# Designing a minibinder for a peptidyl-prolyl cis-trans isomerase from Gammaproteobacteria

Target: MNIKYPALILCAILAQSPLTATAFTHTPTHSTTSGLTYRIIQDGHGKKPALHDEVEILFTSYNAKGEVLEGTLNGVPVILPVSEMFTGLKESLLLMPVGATYEFDIPTHLGYQEEGKSGRQAAKYRIELLRINP

Starting binder: MFPNSIVLQYHLFKIKKKAKRKLENGEVKSKSEREDLEKIIELIDKLMELMKKENSEEIMEEFEKAFEEMMELIKKVGFPEEEENLMKLV

Predicted complex (target, then binder):
């Protein structure tokens, strides 16, 4: 996903309506008991991945300033084994139904961890889940 | 130290699957190639574990060594597209 074309801009093409998707872009922030927070940008209706599944996604990651760090910028999805992802990303993927686009804020304690060390990195991802076990 | 990269993990995962498929399907030309493919899988597993850890000079050095060794083996077993994809990231 690239920031040049946010979902809000697509909805703004329908600018003839005062109740465009722009008016509904303030979505509730959800929290898990682990401290992961997320917003549902576009909900899905399919199944959610299980731990041993592979997922096909489009994604963008961001720094604290909101700048893009990496992503599927050419629109070509990547396929990832859920069980091999770091804790916060693994939890994030397990929450999403197929067809959804979620935005996750991963706190530092769910980032990379090494015993006896501090300095884990908080992360922000926007993820569109396309398929499970493609 | 390589940054934590989902795209790098994707390419490593694809290579691991290709190596496993060749081993399972009997597409291996020699005992030497079999050993090389098994080592590639081992190194990819190591790289994936290292990517989950916080940065340190020791982790970065271990990662770079494993990555270089994996790249040499990928070249040896004839995975040129996979080699090119990884070189674009680093």
């Amino acid at each position: 996903m690239n920031i040049k074309y946010p979902a809000l801009i697509l909805c703004a093409i329908l600018a003839q309506s005062p109740l465009t998707a722009t008016a509904f872009t303030h979505t509730p922030t959800h929290s898990t008991t682990s401290g992961l927070t997320y917003r549902i940008i576009q909900d899905g209706h399919g199944k959610k991945p299980a731990l041993h599944d592979e997922v096909e996604i489009l994604f963008t990651s961001y720094n604290a300033k909101g700048e893009v760090l990496e992503g599927t910028l050419n629109g070509v999805p990547v396929i990832l084994p859920v069980s091999e992802m770091f804790t916060g990303l693994k939890e994030s993927l397990l929450l999403m139904p197929v067809g959804a686009t979620y935005e996750f804020d991963i706190p530092t304690h769910l980032g990379y961890q090494e015993e006896g060390k501090s300095g884990r990195q908080a992360a922000k991802y926007r993820i569109e889940l396309l398929r499970i076990n493609p | 130290m390589f940054p934590n990269s989902i795209v790098l993990q994707y390419h490593l995962f694809k290579i691991k699957k290709k190596a496993k498929r060749k081993l399972e399907n009997g597409e291996v030309k020699s005992k030497s190639e079999r050993e090389d493919l098994e080592k590639i899988i081992e190194l990819i597993d190591k790289l994936m574990e290292l990517m989950k850890k916080e940065n340190s000079e020791e982790i970065m050095e271990e990662f770079e060594k494993a990555f270089e060794e994996m790249m040499e083996l990928i070249k040896k077993v004839g995975f040129p597209e996979e080699e090119e994809n990884l070189m674009k990231l680093v």

Every structure and outcome here is a computed prediction, not a laboratory measurement.

## Round 1

Binder I6, in helix 1, nestles against target F59, L80, L89 and Y125, and its backbone hydrogen-bonds to E70. What does I6W do?

Prediction: Binding is greatly reduced, and no reliable pose emerges. Tryptophan is probably too bulky for this hydrophobic pocket.

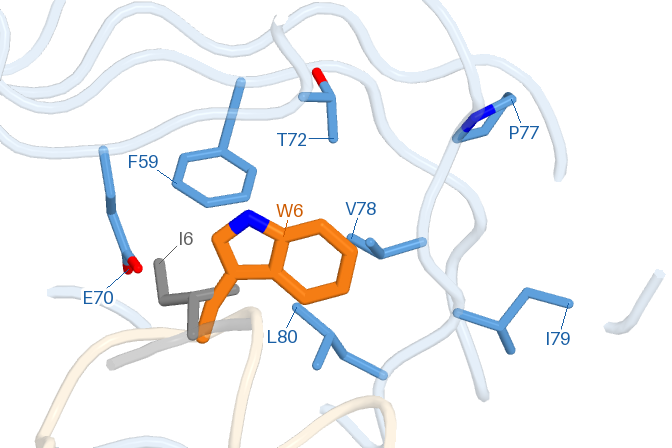
I6W overlaid on the earlier pose near target F59, E70 and L80, with old side chains gray, new ones orange and target residues blue. These views use one predicted model apiece and draw its polar contacts as dashes; the text counts only contacts that most of the models share.

## Round 2

Binder E49, in helix 2, has no lasting contact. In the following loop, K53 grazes target Q113, E54 lies against Q113, E114, K117 and G119, and N55 brushes K117. How does E49D+K53A+E54Q+N55D fare?

Prediction: Binding is essentially unchanged, and the starting design stays. Q54 rests on target R120, A53 and D55 skim Q113, and D49 sits near the like-charged E84. The loop seems tolerant, though opposing effects could cancel.

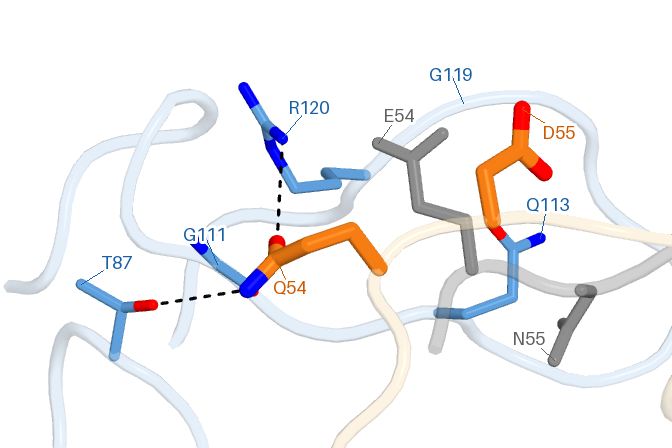
E54Q and N55D near target Q113 and R120, with the old binder overlaid on the new pose.

## Round 3

Binder I59, in helix 3, makes no steady target contact. Does I59N matter?

Prediction: The substitution is harmless but is not kept. Asparagine also stays clear of the target.

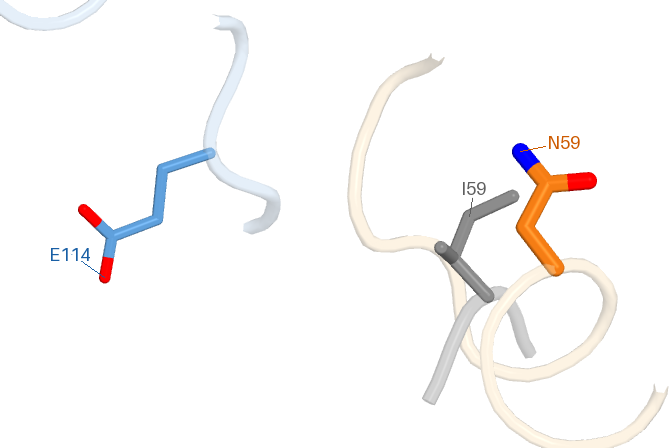
I59N, shown with target E114.

## Round 4

What about I59M, which puts a flexible hydrophobic side chain at the same non-contacting position?

Prediction: Binding is again unchanged. Binder K52 stops packing on target E84, but M59 finds no partner, suggesting that this position contributes little.

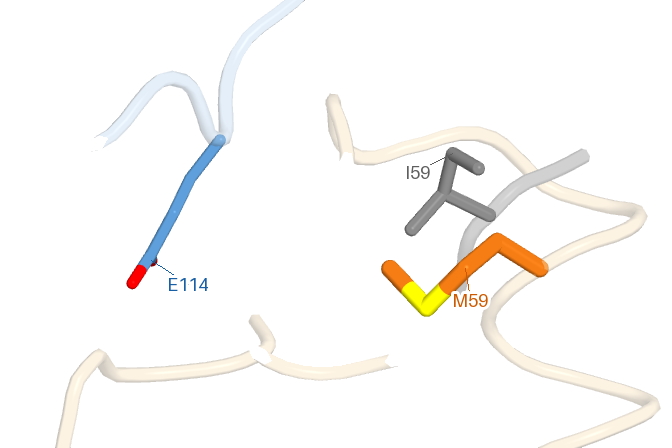
I59M, shown with target E114.

## Round 5

Binder M48, in helix 2, only grazes target E84. What follows from M48F?

Prediction: The variant binds better and becomes the running best. F48 packs against E84, its ring probably covering the glutamate's nonpolar stem. Elsewhere, binder N4 gains a hydrogen bond to the target's Q113 backbone, while binder V7 loses contact with F59.

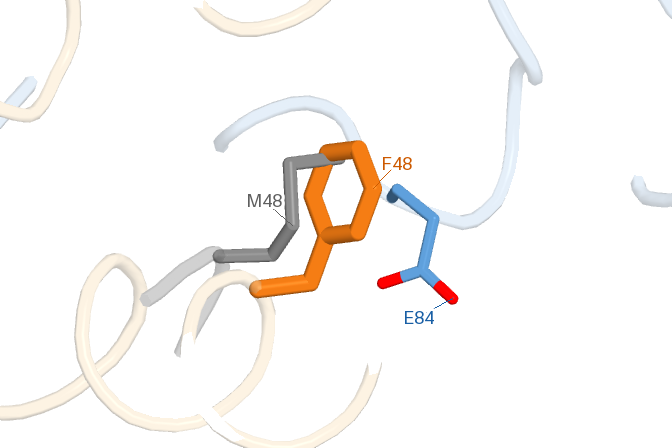
M48F beside target E84.

## Round 6

Binder K52, in helix 2, lies against target E84 and forms a salt bridge with it. Does K52R change anything?

Prediction: Binding is greatly improved, giving a new running best. R52 keeps the salt bridge, hydrogen-bonds to the E84 backbone, packs on M85 and uses its own backbone to bond with R120. Arginine's broad, donor-rich tip likely engages charge and backbone together. Binder V7 also regains target F59, and binder L50 bonds to Q113.

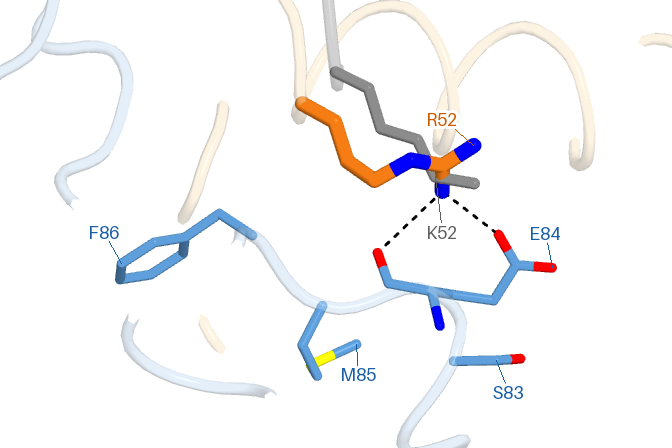
K52R beside target E84, M85 and F86.

## Round 7

Binder F13, in helix 1, covers target E54, I79, L80 and P81. What is the effect of F13N?

Prediction: The variant binds far worse. N13 hydrogen-bonds to target E54 and still touches P81, but gives up I79 and L80. The polar bond apparently cannot replace that hydrophobic cover.

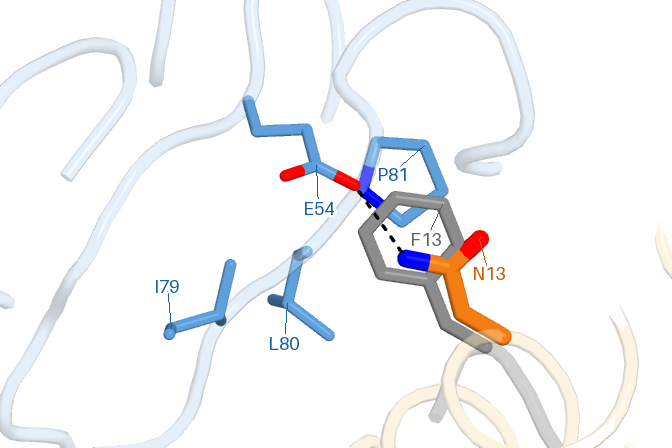
F13N near target E54, I79, L80 and P81.

## Round 8

Binder V7, in helix 1, rests on target F59. How does the slightly larger side chain of V7I fare?

Prediction: It is harmless, and the running best stands. I7 touches both F59 and E70, so there seems to be spare room but little reward for filling it.

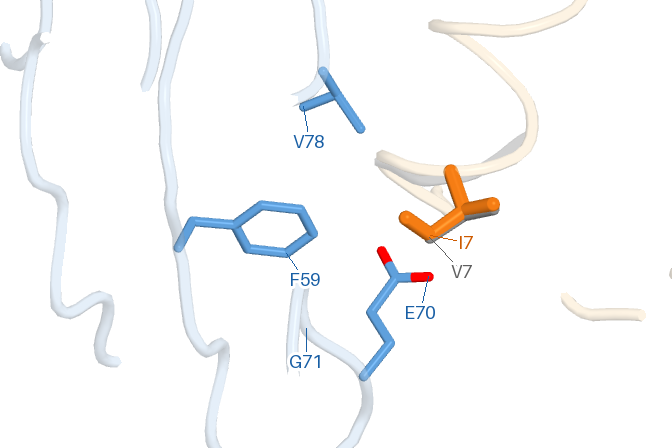
V7I beside target F59 and E70.

## Round 9

Binder K17, in helix 1, forms a salt bridge with target E54. What happens with K17R?

Prediction: The substitution greatly weakens binding. The bridge survives, but binder V7, L50 and N55 lose contacts with target F59, Q113 and G119, respectively. Arginine may seat the binder differently, though the local contact does not explain the drop.

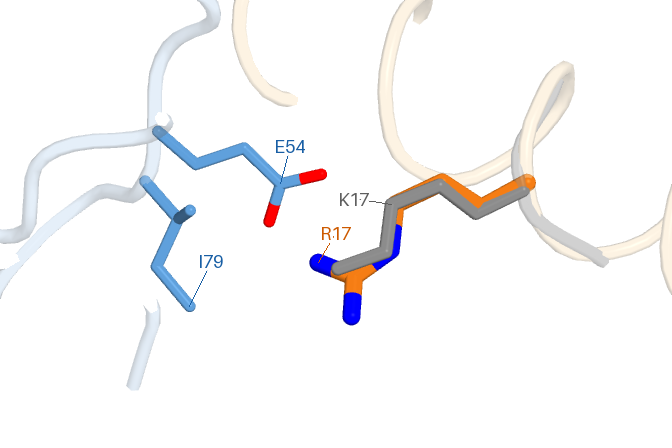
K17R near target E54 and I79.

## Round 10

In the binder's first loop, M1 brushes target E115 and N4 contacts Y112 and Q113. F48 lies on target E84, while R52 engages E84, M85 and R120. What does M1Y+N4T+F48K+R52D do?

Prediction: Binding is sharply reduced, with no trustworthy pose. Aspartate at position 52 would plausibly repel E84, but no substitution can be singled out.

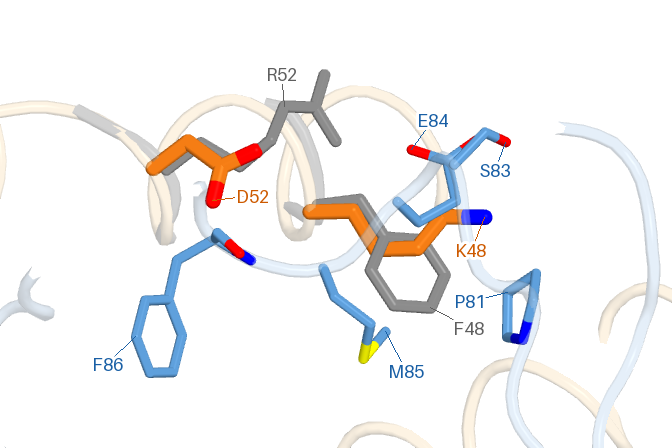
R52D and F48K overlaid on the earlier pose near target E84 and M85.

## Round 11

Binder P3, in the first loop, skims target Q113 and E115, and N4 contacts Y112 and Q113. I6 fills the F59 pocket, while loop residue N55 packs on Q113 and hydrogen-bonds to the E114, K117 and G119 backbone. How does P3M+N4R+I6L+N55K compare?

Prediction: Binding is improved, and this becomes the running best. The pose shifts. R4 packs on and hydrogen-bonds to target Y112, L6 keeps isoleucine's contacts, and M3 and K55 have no steady partners. Binder R52 gains target F86 and a backbone bond with Q113, losing the one to R120. The credit belongs to the set as a whole.

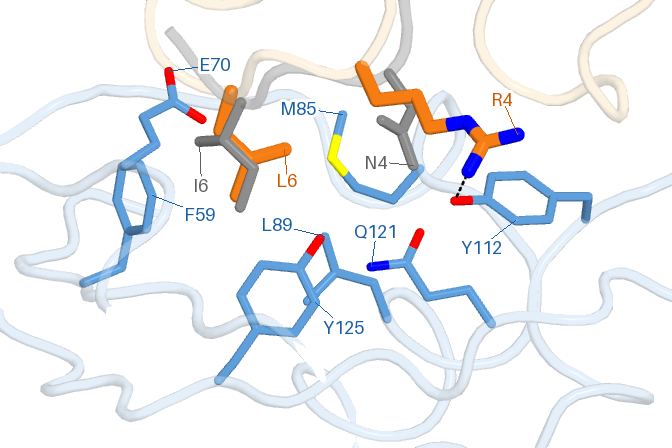
I6L and N4R with target F59, L89, Y112 and Y125.

## Round 12

Binder R4 holds target Y112, and K17 now both packs on and pairs with target E54. Binder K53 grazes Y112 and Q113, and binder E54 rests on E114. What comes of R4K+K17Y+K53E+E54A?

Prediction: The variant binds much worse, and its pose moves. K4 touches Y112 without the hydrogen bond, Y17 hardly reaches target E54, E53 skims Q113, and A54 lies on E115. Losing the salt bridge and hydrogen bond may contribute, but neither is isolated.

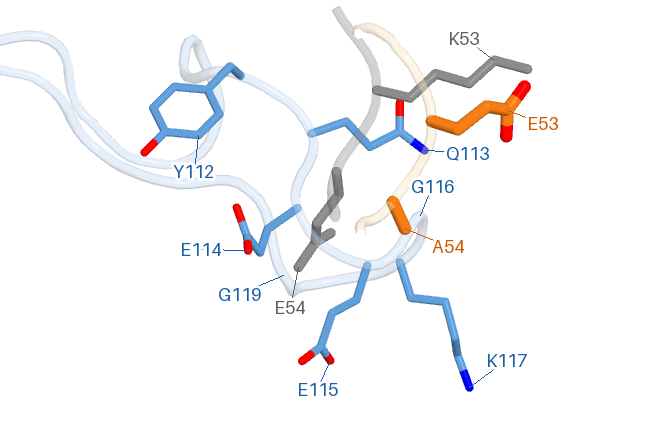
E54A and K53E beside the target loop spanning Y112 to G119.

## Round 13

Binder F13 still covers target E54, I79, L80 and P81. What does F13N do in the current running best?

Prediction: It is harmful, though less so than before. N13 again trades packing on I79 and L80 for a hydrogen bond to target E54, supporting a need for hydrophobic coverage.

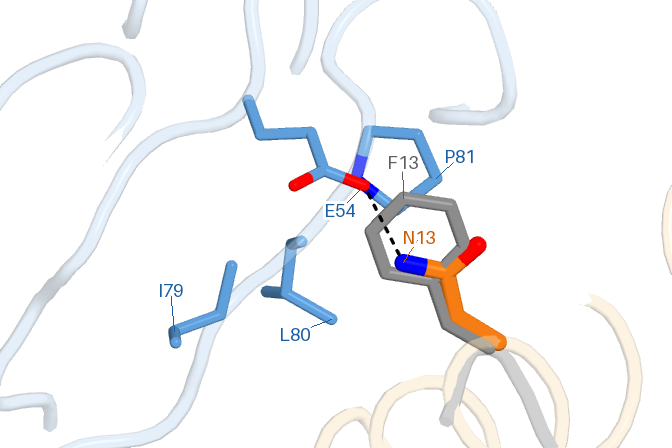
F13N with target E54, I79, L80 and P81.

## Round 14

With binder K17 packed against target E54 and salt-bridged to it, how does K17R fare now?

Prediction: It weakens binding, less severely than in round 9. R17 retains the bridge but not the packing, so lysine's shape may matter alongside its charge.

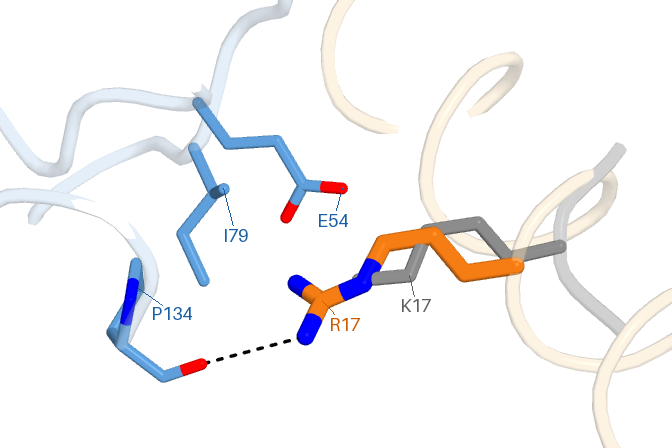
K17R with target E54, I79 and P134.

## Round 15

In helix 1, binder L6 occupies the F59 pocket, Y10 lies on target V78 and I79, and K16 brushes E84. Binder R52 engages target E84, M85, F86 and Q113. What is the result of L6S+Y10R+K16L+R52N?

Prediction: Binding is greatly reduced, and the model finds no dependable pose. Removing hydrophobic anchors together with a salt bridge probably costs too much, though their shares are unknown.

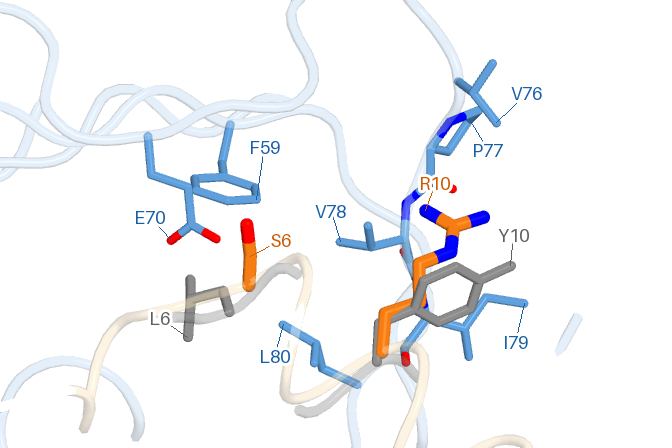
L6S and Y10R overlaid on the earlier pose near target F59, V78, I79 and L80.

## Round 16

Binder V7 contacts target F59 and E70, F13 covers the patch around I79, R52 pairs with E84, and binder E54 touches E114. What does V7M+F13W+R52F+E54T bring?

Prediction: The combination is very harmful. M7 lies on target F59 and V78 but loses E70. W13 hydrogen-bonds to target E54 but leaves I79 and L80. F52 packs on F86 and Y112 without the salt bridge, and T54 grazes Q113. The new contacts apparently do not make up for those lost.

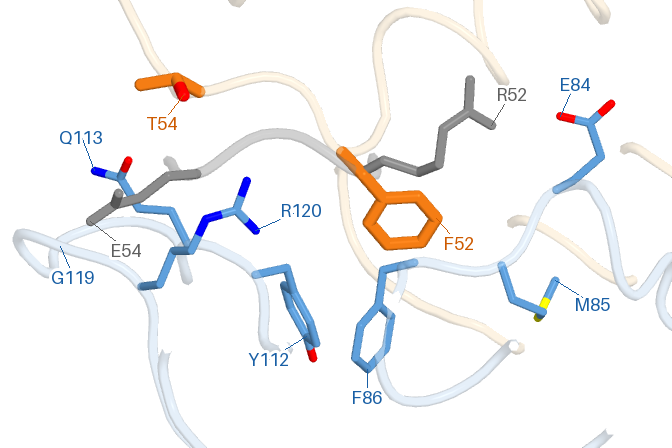
R52F and E54T near target E84, F86, Y112 and Q113.

## Round 17

Binder E54 leans on target E114, loop against loop. Does E54H make a difference?

Prediction: Binding is about the same, so the substitution is not kept. H54 packs on target Q113 and forms a backbone-to-backbone hydrogen bond with it, seemingly an even exchange.

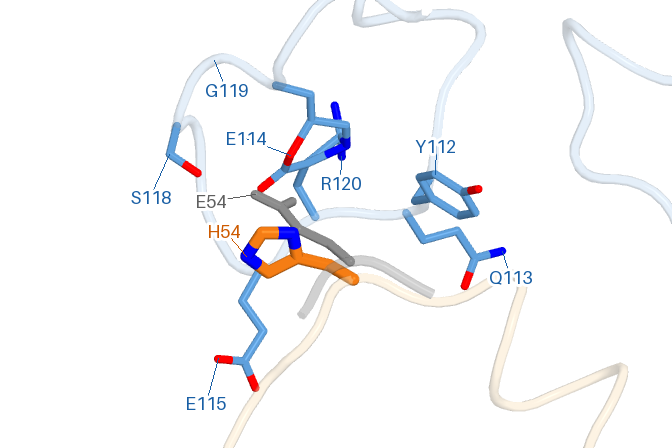
E54H near target Q113 and E114.

## What this target wants

The best design comes from round 11 and carries P3M+N4R+I6L+M48F+K52R+N55K. It is predicted to bind far better than the start, with a confidently modelled interface.

Final binder: MFMRSLVLQYHLFKIKKKAKRKLENGEVKSKSEREDLEKIIELIDKLFELMRKEKSEEIMEEFEKAFEEMMELIKKVGFPEEEENLMKLV

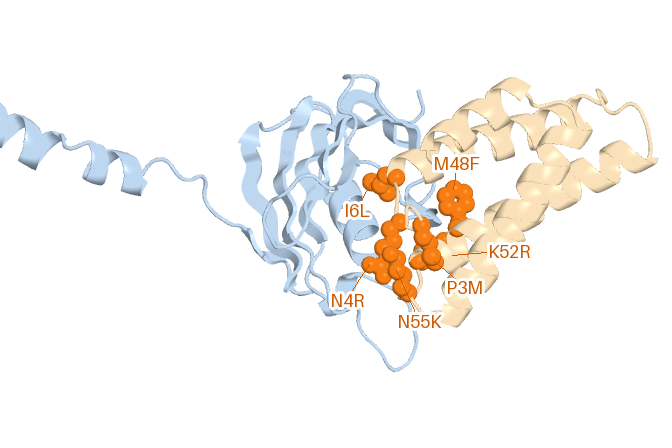
The final complex, with the target pale blue, the binder pale orange and side chains that differ from the start as orange spheres.

Along helix 1, the predictions favor leucine or isoleucine at binder position 6 for the pocket of target F59, L80, L89 and Y125, and valine or isoleucine at 7. They favor phenylalanine at 13 over target I79, L80 and P81, and lysine at 17 opposite target E54. Binder S5 bonds to target E70 and Y10 covers V78 and I79, though neither is tested alone.

In helix 2, they favor phenylalanine at 48 and especially arginine at 52, both meeting target E84. Arginine at binder position 4 fits against target Y112, but its benefit is seen only in combination. Binder positions 54 and 59 appear forgiving.

The predictions argue against tryptophan at 6, asparagine at 13 and arginine at 17. Every combination that removes R52 is also predicted to bind far worse, so a positive side chain there is worth preserving.